Researcher: The target is a helix-turn-helix transcriptional regulator from Micrococcales.

Target sequence: MTTDSPTPPTDSSTVPARLRDARETLGYTQEDVARALGLSRTAVHAFEHGKRKVSVDEITKLSHLYGRSVNWLIGEEPHPDVSGTALFRAASELSPKDREQVLKFAQFLAASPRNLDT

Starting binder: SKVSKRRIRRMYRRAHRALIAAFRNPGASEDMREALYFLMRLFRRARRLIRRLPDDDDDGDDEIEEFGNRLYKLLKIIMKMLKRLYRKLQQ

In silico complex, binder last:
Amino acid sequence: MTTDSPTPPTDSSTVPARLRDARETLGYTQEDVARALGLSRTAVHAFEHGKRKVSVDEITKLSHLYGRSVNWLIGEEPHPDVSGTALFRAASELSPKDREQVLKFAQFLAASPRNLDT
Amino acid sequence: SKVSKRRIRRMYRRAHRALIAAFRNPGASEDMREALYFLMRLFRRARRLIRRLPDDDDDGDDEIEEFGNRLYKLLKIIMKMLKRLYRKLQQ
């Protein structure tokens, strides 16, 4: 049994999948992360695909770079209900008007024309 | 009355930069970062939809044209909101 080929992420609950998801959500390339951490792009690719474990130092640097806690990155979920409603409860620092604008944006995107969704 | 795909993409990039800046602001609480992270996921969807918009030289469906115009307006509103938030977090 020879192949250790990357499988497409099917679940964002694993540490490698969470790290890749965070990077992509923030719009970083693997090279951006490698530069920030003092690593090769290959090292970043490897820990995003489970081919090596992230070190304590690396996860700490990723926590600062991604603006997410270490606990979040390693699989502890701070909010089991991460729906739009949970978002409004967690985002107490947004004004009610600003929360409404975010909700309107979400609803608008969900109602996109069918021709764009194919 | 049609906003070009190029202008929509440019507005997206401006709004996205404002979003990242707010997310990384040292004044942002954990709860604020969570809210901004949700908004980043919405921006990923918006980017995919923008990519599928017809090119600027094509006559598009009226529904798709209206979608693009509204997307541009909403991105501008969100960008202004994020810039206000950034300044507030700096205090």

Modeller: All structures and binding effects here come from prediction, not laboratory measurement.

Researcher: Binder F67 packs against target F108, S112, P113 and L116, while R84 forms a salt bridge with target D98. Is F67->W + R84->Q an improvement?

Modeller: No, predicted binding is neither better nor worse. W67 keeps the same partners, and neutral Q84 loses the bridge, which may be dispensable. The starting design remains the parent, our running best.

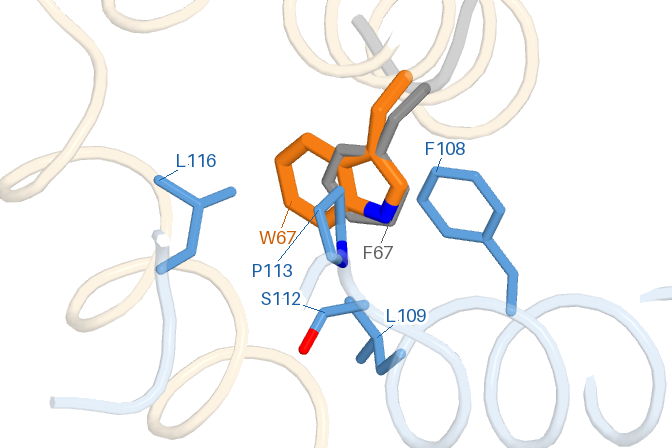
F67->W near target F108, P113 and L116, with the old side chain gray, the new one orange and target residues blue. Here and below, any dashes link polar atoms that lie close in one sampled model; the text counts only contacts that most of the models share.

Researcher: Binder F43 rests on target F105, and L71 on target F108. Does binding get worse or better with F43->Y + L71->N?

Modeller: Much worse, most likely, with no reliable pose predicted. Both mutations bring polar groups to aromatic surfaces, where shedding water may be costly. Either could be responsible.

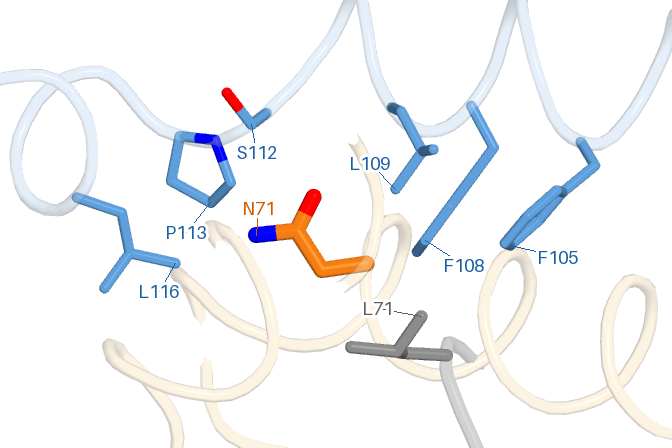
L71->N, overlaid on the parent's pose, near target F105 and F108.

Researcher: Binder E34 pairs with target R68, and I78 touches target Q101, V102 and F105. Does E34->D + I78->L strengthen, weaken or preserve binding?

Modeller: Preserves it, by this estimate, so the parent stays. D34 bridges to target R68 and R89, while L78 loses V102. Retaining charge at one site and hydrophobicity at the other probably explains the tolerance.

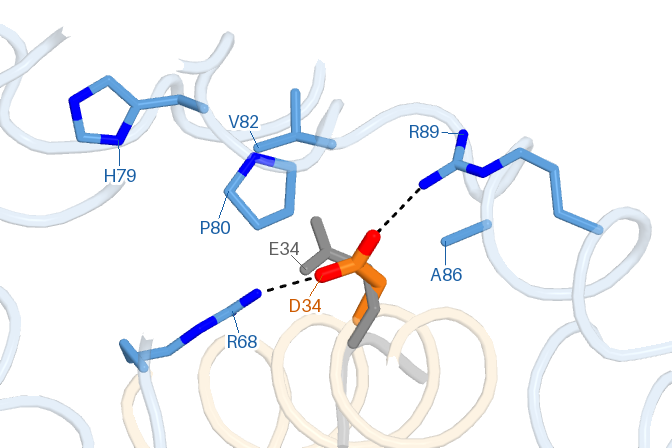
E34->D near target R68 and R89.

Researcher: Binder A46 sits against target L109, and the loop residue L53 against target L116. How would you describe the impact of A46->E + L53->K?

Modeller: Strongly negative, most likely: no dependable complex emerges. Charges facing leucines are a plausible cause, though I can't separate the two.

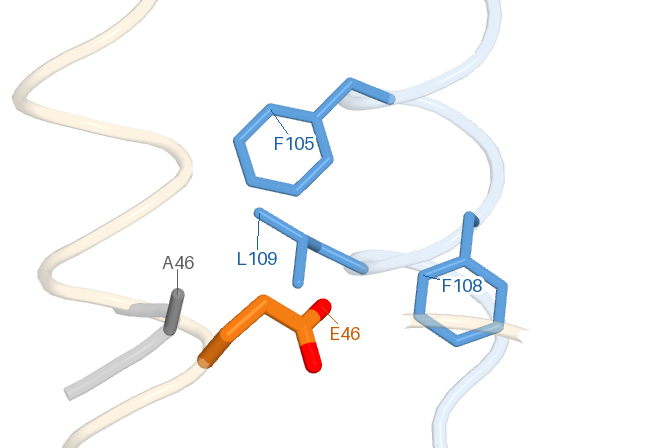
A46->E, overlaid on the parent's pose, near target F105, F108 and L109.

Researcher: Binder R24 packs against and hydrogen-bonds to target Y28, and Y37 touches target T25, R68 and W72. Does R24->H + Y37->F weaken binding?

Modeller: No, predicted binding looks unaffected, and the parent stands. H24 keeps only the hydrogen bond, and F37 loses target W72. The tyrosine hydroxyl seems inessential.

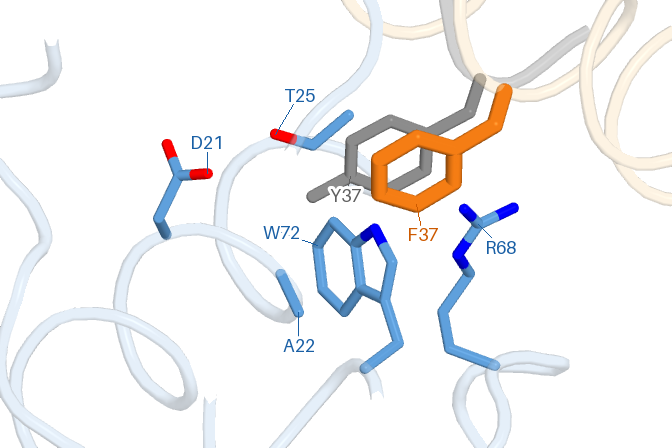
Y37->F near target T25, R68 and W72.

Researcher: Binder R33 grazes target G67 and R68, while F38 packs against target L87 and V102. Say we engineered in R33->H + F38->L. Gain, loss, or no real change?

Modeller: No real change is predicted, so neither is kept. H33 hydrogen-bonds to the target's G67 backbone. L38 keeps target L87 and trades V102 for P80 and A86, suggesting this patch accepts different hydrophobic shapes.

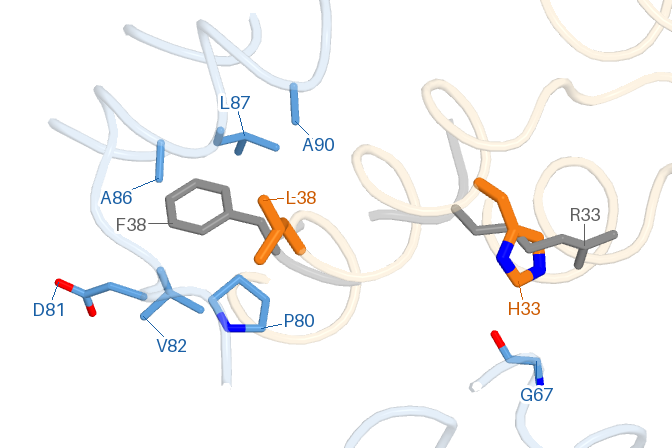
F38->L and R33->H near target G67, P80, A86 and L87.

Researcher: Binder Y37 lies against target T25, R68 and W72. R52 touches target L116 and T118 and hydrogen-bonds to the backbone from L116 to T118. Does Y37->S + R52->W improve binding?

Modeller: No, it is computed to be about level, and the parent stays. S37 hydrogen-bonds to the target's G67 backbone, and W52 touches only L116. Salt bridges to target D21 disappear, but new hydrogen bonds to target H64 and L65 may compensate.

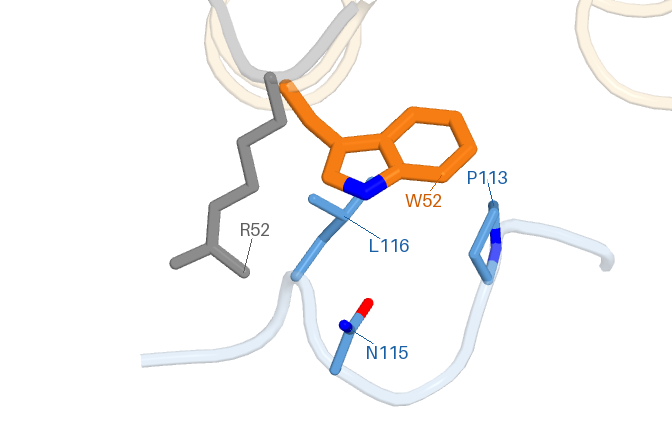
R52->W near target P113, N115 and L116, with the parent overlaid on the new pose.

Researcher: Binder F23 contacts target L26, Y66 and G67, and L49 contacts target S112 and L116. Worse or better with F23->W + L49->Y?

Modeller: Most likely neither, so both are dropped. W23 finds no new partners. Y49 adds packing and a backbone hydrogen bond with target L109, but binder R45 loses its polar links to L109, S112 and D117, perhaps cancelling the gain.

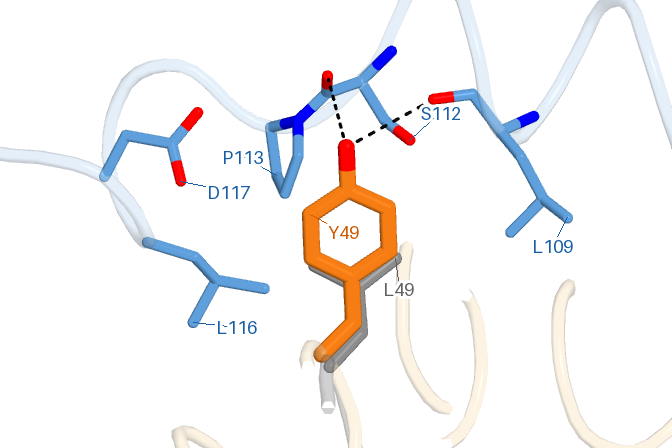
L49->Y near target L109, S112, L116 and D117.

Researcher: Binder E30 has no lasting target contact. R44 bridges to target D21 and E24 and hydrogen-bonds to T25. What is your best estimate for E30->Y + R44->K?

Modeller: It preserves predicted binding, leaving the parent in place. Y30 finds no steady partner either. K44 loses target T25 but keeps both salt bridges, so positive charge may be what counts.

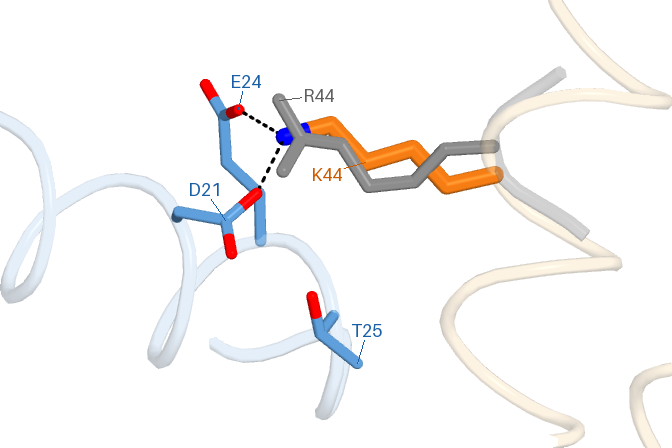
R44->K near target D21, E24 and T25.

Researcher: Binder A46 touches target L109, and L85 only brushes target L94. What impact does A46->M + L85->V have?

Modeller: Negative, most likely. M46 adds target F105 and V85 still brushes L94, but binder L75 loses F105 and I78 loses target Q101. Methionine may crowd its neighbours, although valine, a poorer helix former, could contribute.

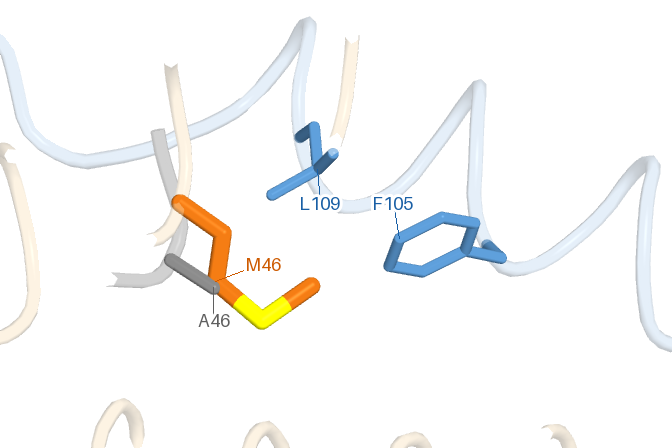
A46->M near target F105 and L109.

Researcher: Binder L39 leans on target F105, and L53 on target L116. Does L39->I + L53->I weaken binding?

Modeller: No, it looks unaffected in the prediction, and the parent holds. I39 switches to target V102, and I53 keeps L116. Similar size and hydrophobicity probably suffice.

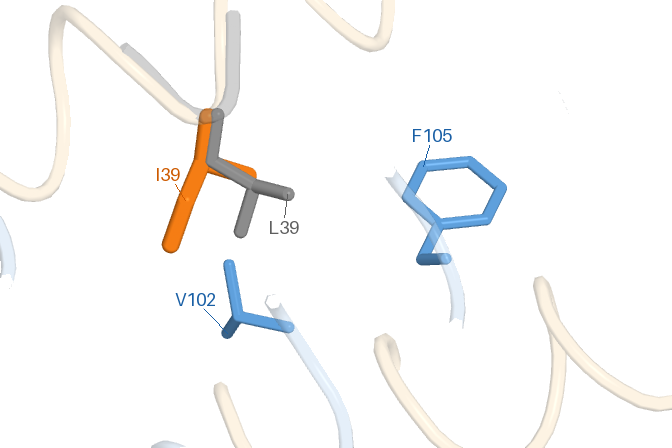
L39->I near target V102 and F105.

Researcher: Binder S29, in a loop, hydrogen-bonds to target E93. R45 packs on target L109, hydrogen-bonds to its backbone and to S112, and pairs with D117. Gain, loss, or no real change with S29->V + R45->T?

Modeller: A large predicted loss, with no trustworthy pose. Valine lacks serine's hydroxyl, and threonine lacks arginine's reach and charge. R45's polar links vanished harmlessly in the Y49 candidate, so their loss alone may not explain this.

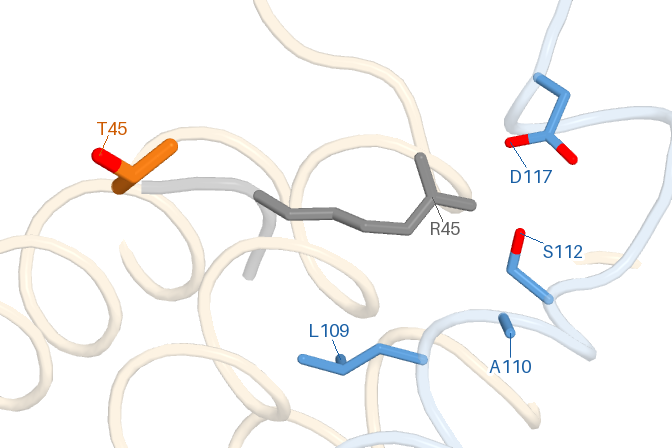
R45->T, overlaid on the parent's pose, near target L109, S112 and D117.

Researcher: Binder E34 pairs with target R68, and L74 packs against target F105 and F108. Is E34->L + L74->I an improvement?

Modeller: No, predicted binding is about the same, so we keep the parent. L34 exchanges the salt bridge for packing on target P80, and I74 adds target K104. That bridge appears replaceable.

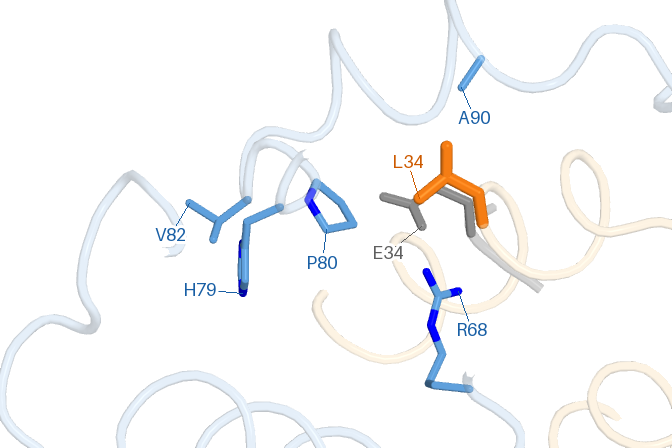
E34->L near target R68 and P80.

Researcher: Binder L53 touches target L116, and L75 touches target F105. Does binding get worse or better with L53->M + L75->R?

Modeller: Worse, most likely. The binder shifts, M53 has no stable contact, and R75 merely grazes target L116. Binder L39 also loses target F105. I suspect the charge suits that aromatic surface poorly, but methionine may share the blame.

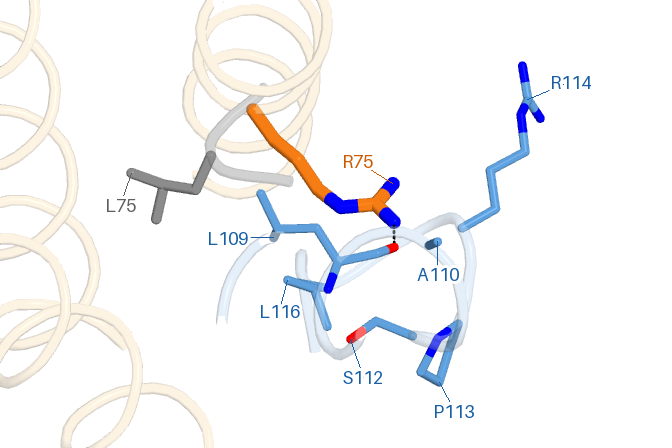
L75->R near target L109 and L116, with the parent overlaid on the new pose.

Researcher: Binder Y37 meets target T25, R68 and W72, and L74 meets target F105 and F108. Does Y37->W + L74->H strengthen, weaken or preserve binding?

Modeller: Strengthens it, by this estimate, and this candidate becomes the parent. W37 adds target A22 and L26, and H74 adds K104. Binder H16 and R24 also gain hydrogen bonds to the target backbone. Tryptophan's broader ring may cover surface that tyrosine, phenylalanine and serine miss. I74 reached K104 without a predicted gain, which points toward W37 but doesn't isolate it.

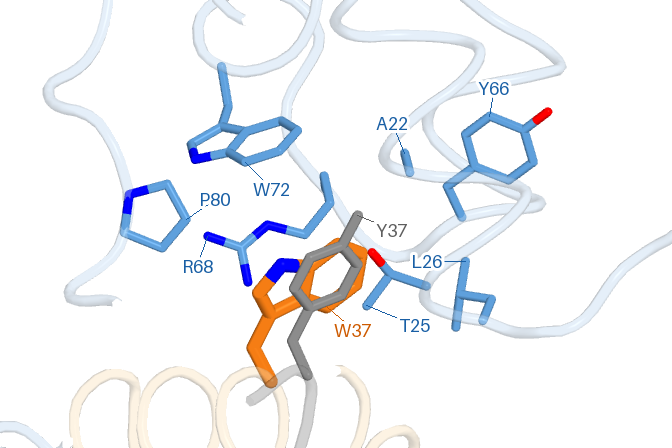
Y37->W near target A22, T25, L26, R68 and W72.

Researcher: In this parent, binder F23 touches target G67, and M40 touches target T25 and L26. How would you describe the impact of F23->Y + M40->H?

Modeller: Positive, most likely, so both carry forward. Y23 adds packing on target L26 and hydrogen-bonds to the backbone of Y66 and G67, while H40 keeps methionine's partners. The hydroxyl may supply an anchor that phenylalanine and tryptophan did not, though H40 could also contribute.

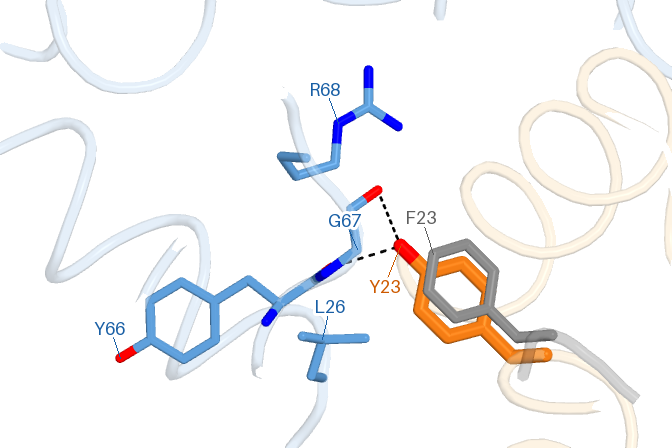
F23->Y near target L26, Y66 and G67.

Researcher: Which design comes out best overall?

Modeller: The one carrying F23->Y + Y37->W + M40->H + L74->H, predicted to bind far better than the start.

Final binder: SKVSKRRIRRMYRRAHRALIAAYRNPGASEDMREALWFLHRLFRRARRLIRRLPDDDDDGDDEIEEFGNRLYKHLKIIMKMLKRLYRKLQQ

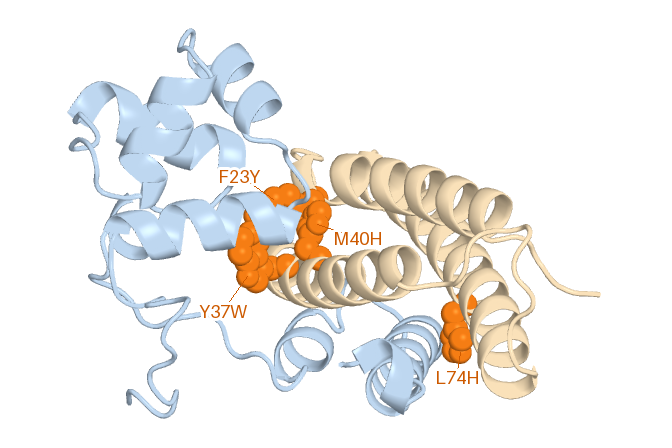
The final complex, with the target pale blue, the binder pale orange and the mutated side chains as orange spheres.

Researcher: What does this target want from a binder?

Modeller: The predictions favor hydrophobic cover over target F105, F108, L109 and L116, supplied by binder L39, L42, F43, L49, L53, F67, L71, L75 and I78, with small alanine retained at binder position 46. Around target T25, L26 and G67, they favor tryptophan at binder position 37 and tyrosine at 23, each alongside its accompanying histidine, at 74 and 40 respectively.

At the edges, they favor positive binder residues at 41 and 44 facing target D21 and E24, and keeping binder S29 and R45 for target E93 and D117. Salt bridges from binder positions 34 and 84 look optional.

Since mutations came in pairs, the cautions are inferences: avoid charge at binder positions 46, 53 and 75, added polarity at 43 and 71, and extra bulk at 46.